Mutating a minibinder against Immunity protein 22

The target is Immunity protein 22 from Bacillaceae: MEQIGYVSLWIGKFSTSEELEKYLLVAYTEDGDAVPSQFEKDFKVDYFDEDFSEAHYANQDMRKLSHLLEGCSYDDVVIPNFVEKYREYLPDGFNSMILIYDFQHNKKSDNEIKGVKYLGSIRYE

The starting binder: PPRPPLKLRAGFDRSELILLIARKIVRFRTRLKAGSESPEAIIAQFRRETDRLVAMYEEVQREAAAQ

Co-folded model of the target and the binder:
Amino acid sequence: MEQIGYVSLWIGKFSTSEELEKYLLVAYTEDGDAVPSQFEKDFKVDYFDEDFSEAHYANQDMRKLSHLLEGCSYDDVVIPNFVEKYREYLPDGFNSMILIYDFQHNKKSDNEIKGVKYLGSIRYE
Amino acid sequence: PPRPPLKLRAGFDRSELILLIARKIVRFRTRLKAGSESPEAIIAQFRRETDRLVAMYEEVQREAAAQ
Repeated sequence: MEQIGYVSLWIGKFSTSEELEKYLLVAYTEDGDAVPSQFEKDFKVDYFDEDFSEAHYANQDMRKLSHLLEGCSYDDVVIPNFVEKYREYLPDGFNSMILIYDFQHNKKSDNEIKGVKYLGSIRYE
Repeated sequence: PPRPPLKLRAGFDRSELILLIARKIVRFRTRLKAGSESPEAIIAQFRRETDRLVAMYEEVQREAAAQ
């Protein structure tokens, strides 16, 4: 849900950047209604501001969370806050990330859904 | 005050602002049609997000003018 000053992070396993793009794609019906992305369906995210979201496919498996997050917006705060609150070393196979700014996802997630896992939320402002 | 995110810095001109607002209108129209949420809450959120997007546009323009 909308929560100013928080950012939510998912990590993912994708074969190509196009697969990540398709996973996040919001389609539209002939009547002009938005169809939820597979991401929104999997994690039961009813709505988020796409203009304040980022996704990145690293084109290789990443061992360190800090390296996966390098170059994201506000990474001077985002990287240390995630590494401090969560572990630095990622499970095998993760190569992608999804960030939603000013959003806090409240589900505790030990569950990996189709190679995507909610890691958590931190304050970035 | 928050810095504009990287996604909104490159190529963020008036035409892009209009396109992003148009996309937002479609997303919010879909939510109003669904009828599962308070219309007043949806409209308030639309205003907040649009105001934020315009503020980011203005900041990007201000930074560009200072270069």

All structures here are computed rather than measured, so read every effect on binding as a prediction.

Q: Binder R52, in helix 2, forms salt bridges with target D49 and D102 and rests against target F52. What does R52->F do?

A: It is predicted to destabilize the complex. The new ring still meets target F52, but the salt bridges are gone, suggesting that this acidic patch needs a positive charge.

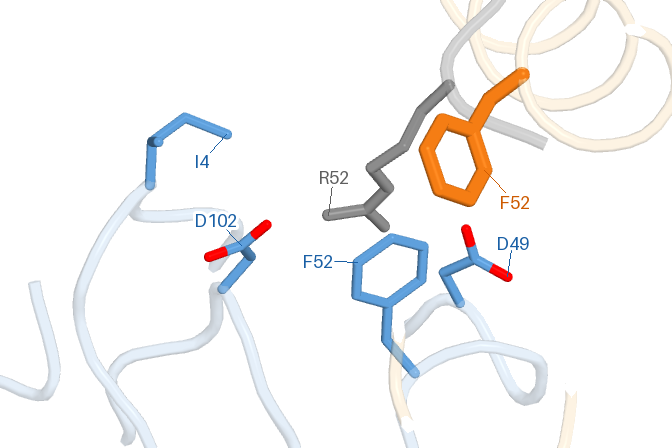
R52->F beside target I4, D49, F52 and D102, with the old side chain gray, the new one orange and target residues blue. These views use one predicted model apiece and draw its polar contacts as dashes; the description keeps to bonds found in a majority of the models.

Q: Binder L20, in helix 1, lies against target D51. How does L20->T fare?

A: The modeled complex is destabilized, so the starting design remains the running best. Threonine hardly reaches target D51, and the binder's N-terminal loop loses contacts with target S73 and Y74. Leucine's size and shape probably fit better.

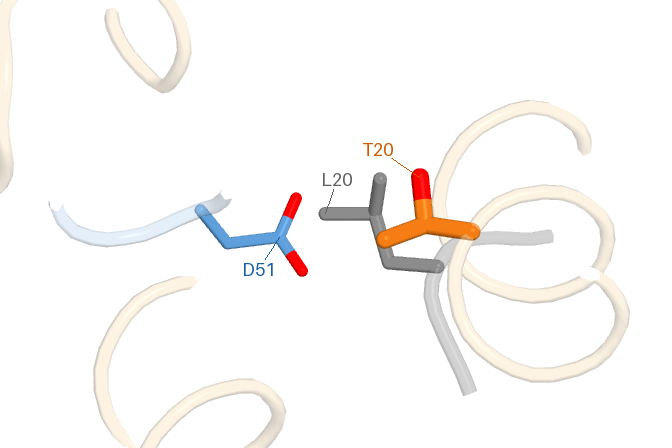
L20->T beside target D51.

Q: Binder M56, in helix 2, leans on target F52. What follows from M56->F?

A: This mutation is predicted to stabilize the complex and is carried forward. Phenylalanine keeps the contact, and binder P2 settles against target F52 and Y74, though some other packing is lost. Pairing aromatic rings may explain the gain.

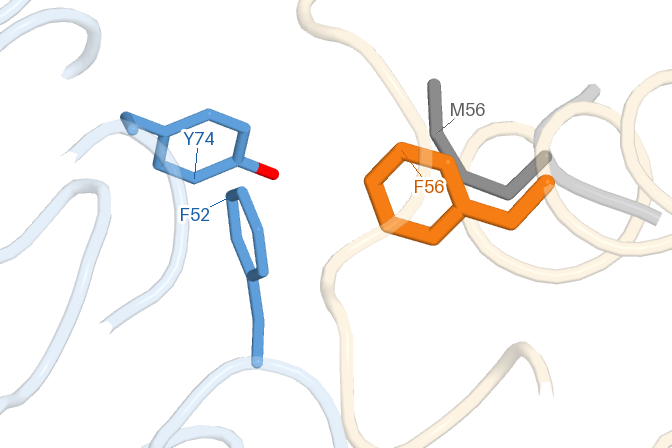
M56->F with target F52 and Y74.

Q: Binder E49, in helix 2, hydrogen-bonds to target Y47 and sits near the like charges of target E2 and D49. What about E49->H?

A: The change is predicted to destabilize the complex. Histidine keeps the bond to target Y47, adds one to E2 and removes the charge conflict. These local contacts do not explain the result, although the binder's loop does lose contacts elsewhere.

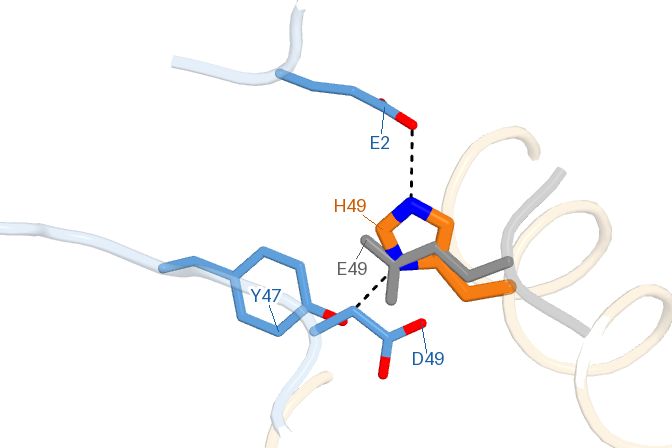
E49->H among target E2, Y47 and D49.

Q: Binder L6, in the loop, touches target S73 and hydrogen-bonds to it through its own backbone. What does L6->A do?

A: Predicted to stabilize the complex, this candidate becomes the running best. The alanine backbone bonds to target E54, while binder R3 and P4 take up target S73. A smaller side chain may let the loop settle more favorably.

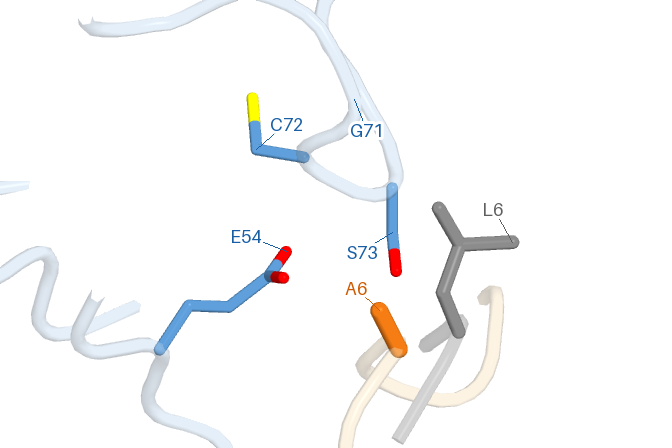
L6->A near target E54, G71, C72 and S73.

Q: Binder P1 grazes target Y74, binder L8 and L20 graze target D51, and binder R48 forms a salt bridge with target E2. How does P1->Y/L8->I/L20->V/R48->P fare?

A: The set is predicted to destabilize the complex greatly, and the binder cannot be placed reliably, so its new contacts are unknown. Proline cannot keep the salt bridge and may distort helix 2, but no mutation can be blamed alone.

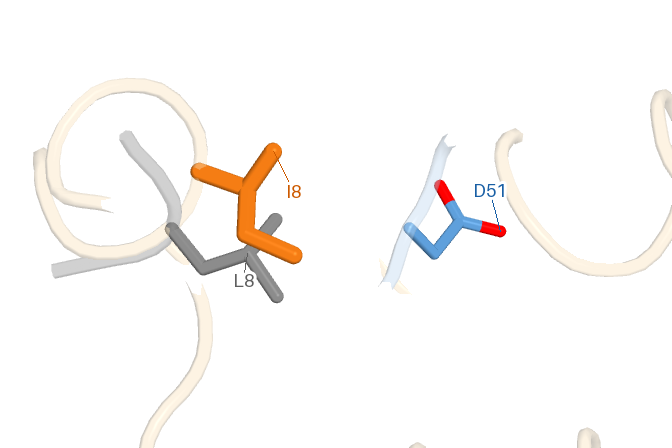
L8->I near target D51, with the candidate overlaid on the earlier design's pose.

Q: In the running best, binder L20 only brushes target D51. What happens with L20->Y?

A: Tyrosine is predicted to destabilize the complex. It makes fuller contact with target D51, but the binder's loop loses contacts with target S73 and E54. With threonine also disfavored, this position seems to prefer a medium-sized aliphatic side chain.

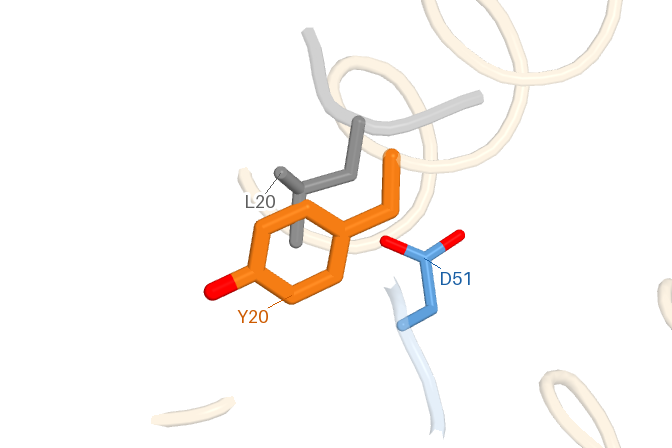
L20->Y beside target D51.

Q: Binder V26 rests on target Y28 and binder F56 on target F52, while binder G11 and Q61 make no lasting contact. What does G11->K/V26->R/F56->A/Q61->R do?

A: Together they destabilize the modeled complex. Binder R26 still meets target Y28, and binder K11 and R61 stay unengaged, but A56 scarcely reaches target F52. Losing the ring is a plausible cause, though it is not isolated here.

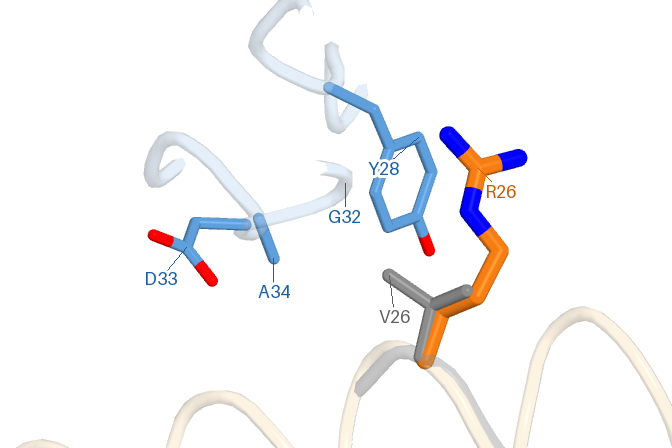
V26->R with target Y28, G32, D33 and A34.

Q: Binder R31, in helix 1, lies against target Y47. How does R31->Y compare?

A: It is predicted to destabilize the complex. Tyrosine touches target D46 as well as Y47, yet the binder's loop gives up contacts with target S73 and E54. The ring may shift the binder at the loop's expense.

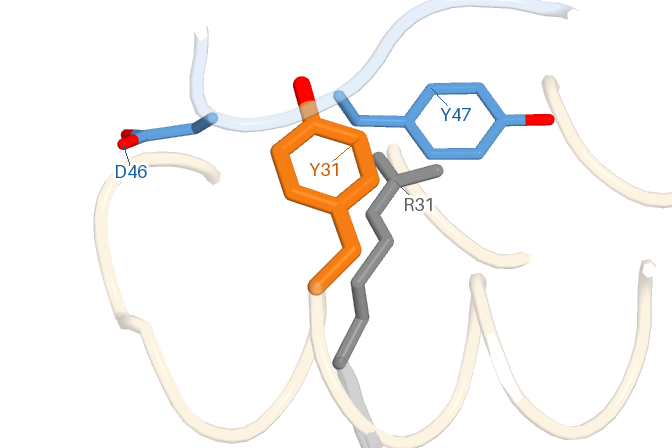
R31->Y beside target D46 and Y47.

Q: Binder A22 has no steady partner, V26 meets target Y28, T30 bonds to the backbone of target A34, and E49 bonds to target Y47. What comes of A22->E/V26->L/T30->S/E49->H?

A: The combination is predicted to stabilize the complex and becomes the running best. Binder E22 stays unengaged, L26 and S30 keep the earlier contacts, and H49 adds a hydrogen bond to target E2. The backbone of binder R27 also bonds to target Y28. Since E49->H alone is unfavorable, the gain appears to depend on its companions, whose separate roles are unknown.

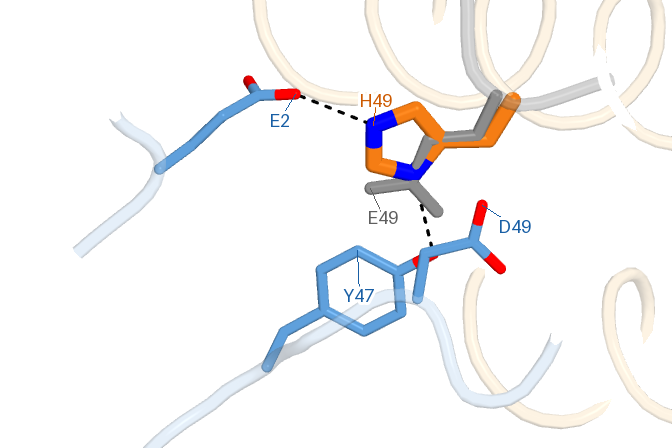
E49->H with target E2, Y47 and D49.

Q: Binder L8 grazes target D51 and binder F28 meets target Y47. Salt bridges join binder K33 to target D33, and binder R52 to target D49 and D102. What does L8->Y/F28->V/K33->E/R52->L do?

A: A large destabilization is predicted. Binder Y8 gains a bond to the backbone of target D51, but V28 loses target Y47, E33 faces the like charge of target D33, and L52 forms no salt bridges. Poorer charge pairing probably contributes, though the effects cannot be separated.

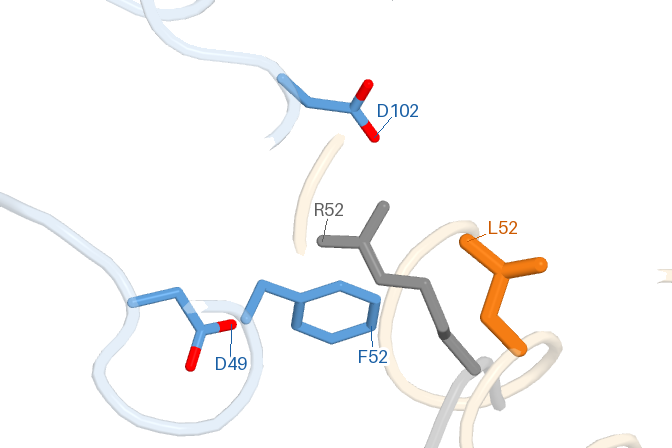
R52->L among target D49, F52 and D102.

Q: Binder K7, in the loop, hydrogen-bonds to the backbones of target E50 and S53. What about K7->R?

A: Predicted stability is essentially unchanged, and the running best keeps lysine. Arginine retains the bond to target E50 and trades S53 for a salt bridge with D51, perhaps an even exchange.

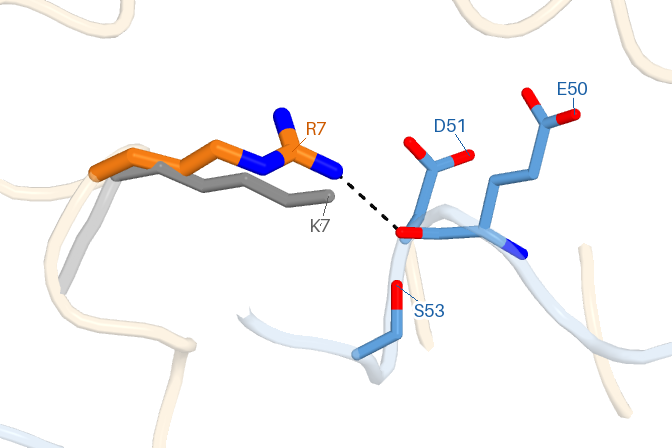
K7->R near target E50, D51 and S53.

Q: Binder R29, in helix 1, only skims target D31 and G32. How does R29->Q fare?

A: The mutation is predicted to be about neutral and is not kept. Glutamine finds no steady partner, and the arginine probably contributes little in this design.

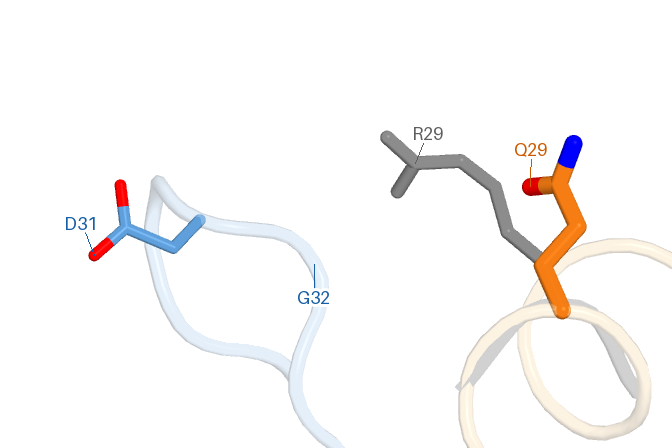
R29->Q near target D31 and G32.

Q: Binder L26 touches target Y28, binder S30 bonds to the backbone of target A34, and binder Q45 and H49 both engage target E2 and Y47. What follows from L26->E/S30->G/Q45->A/H49->E?

A: These mutations are predicted to destabilize the complex severely. Binder E26 leaves target Y28, G30 and A45 lose their contacts, and E49 brings negative charge near target D49. Binder R27 also loses its salt bridge to target E40. The damage may be shared among several sites.

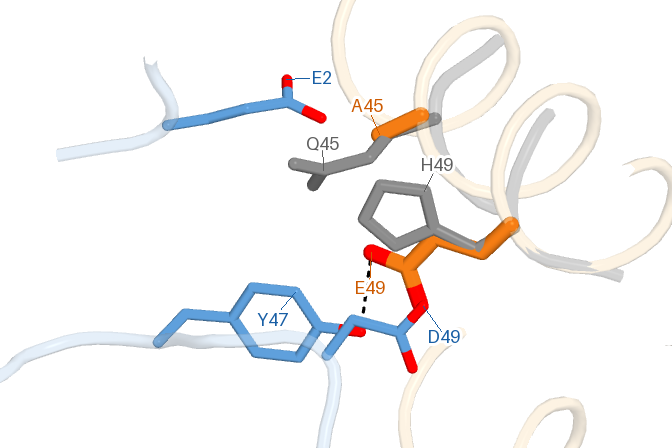
H49->E and Q45->A with target E2, Y47 and D49.

Q: Binder R3, in the loop, lies along target S73 and Y74, hydrogen-bonds to both and forms a salt bridge with target D76. What does R3->I do?

A: This single mutation is predicted to destabilize the complex greatly. Isoleucine abandons those partners for target F52, which loses its contacts with binder P5 and F56. Arginine's reach and charge likely anchor the loop.

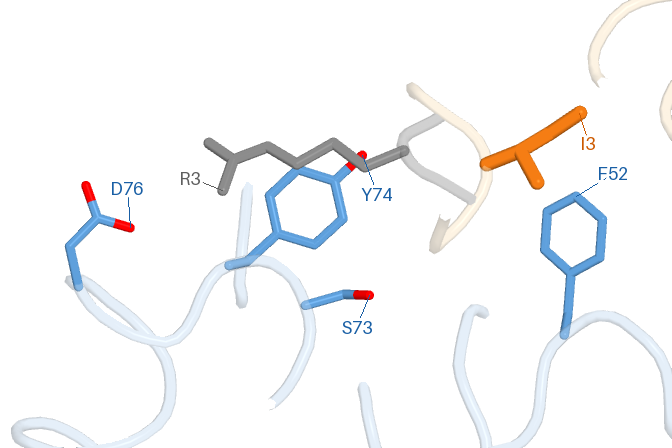
R3->I with target F52, S73, Y74 and D76.

Q: Binder F56 sits against target F52. What happens on restoring the starting residue with F56->M?

A: The reversal destabilizes the modeled complex. Methionine still touches target F52, but the result agrees with the earlier swap, suggesting that an aromatic ring is the better partner.

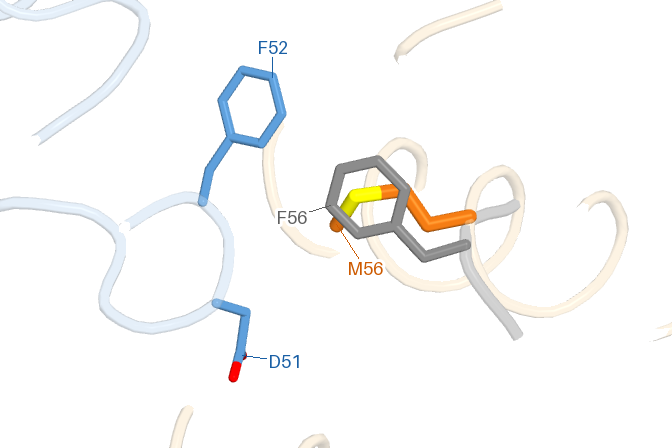
F56->M beside target D51 and F52.

The best design overall carries L6->A/A22->E/V26->L/T30->S/E49->H/M56->F and is predicted to form a far more stable complex than the starting binder.

Its sequence: PPRPPAKLRAGFDRSELILLIERKILRFRSRLKAGSESPEAIIAQFRRHTDRLVAFYEEVQREAAAQ

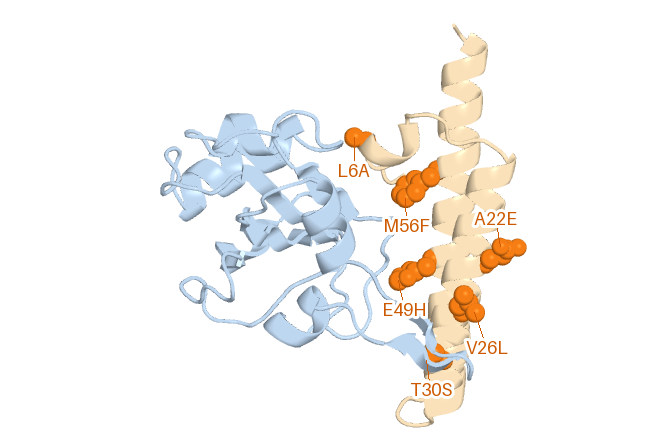
The whole final complex, with the target pale blue, the binder pale orange and side chains that differ from the start as orange spheres.

The predictions favor a binder that offers positive charge to this acidic target. Binder R3, paired with target D76, and binder R52, paired with target D49 and D102, have the clearest support, since replacing either alone is unfavorable. Further modeled salt bridges join binder K24 to target D49 and D51, R27 to target E40, K33 to target D33, and R48 to target E2.

They also favor covering the target's aromatic residues, with phenylalanine at binder position 56 against target F52, an aliphatic residue at 26 against target Y28, and binder F28, R31, Q45 and H49 around target Y47. A small hydroxyl side chain at 30 bonds to the backbone of target A34. Support for binder positions 26, 28, 30 and 45 comes only from grouped mutations, and H49 is favored only in combination.

Elsewhere on the binder, the models prefer alanine at 6 and leucine at 20, and accept lysine or arginine at 7 and arginine or glutamine at 29. They disfavor hydrophobic replacements for the anchoring arginines and tyrosine at 20 or 31, where added local contact comes with lost loop contacts. New acidic residues facing the target's acids, and proline within helix 2, are probably also best avoided.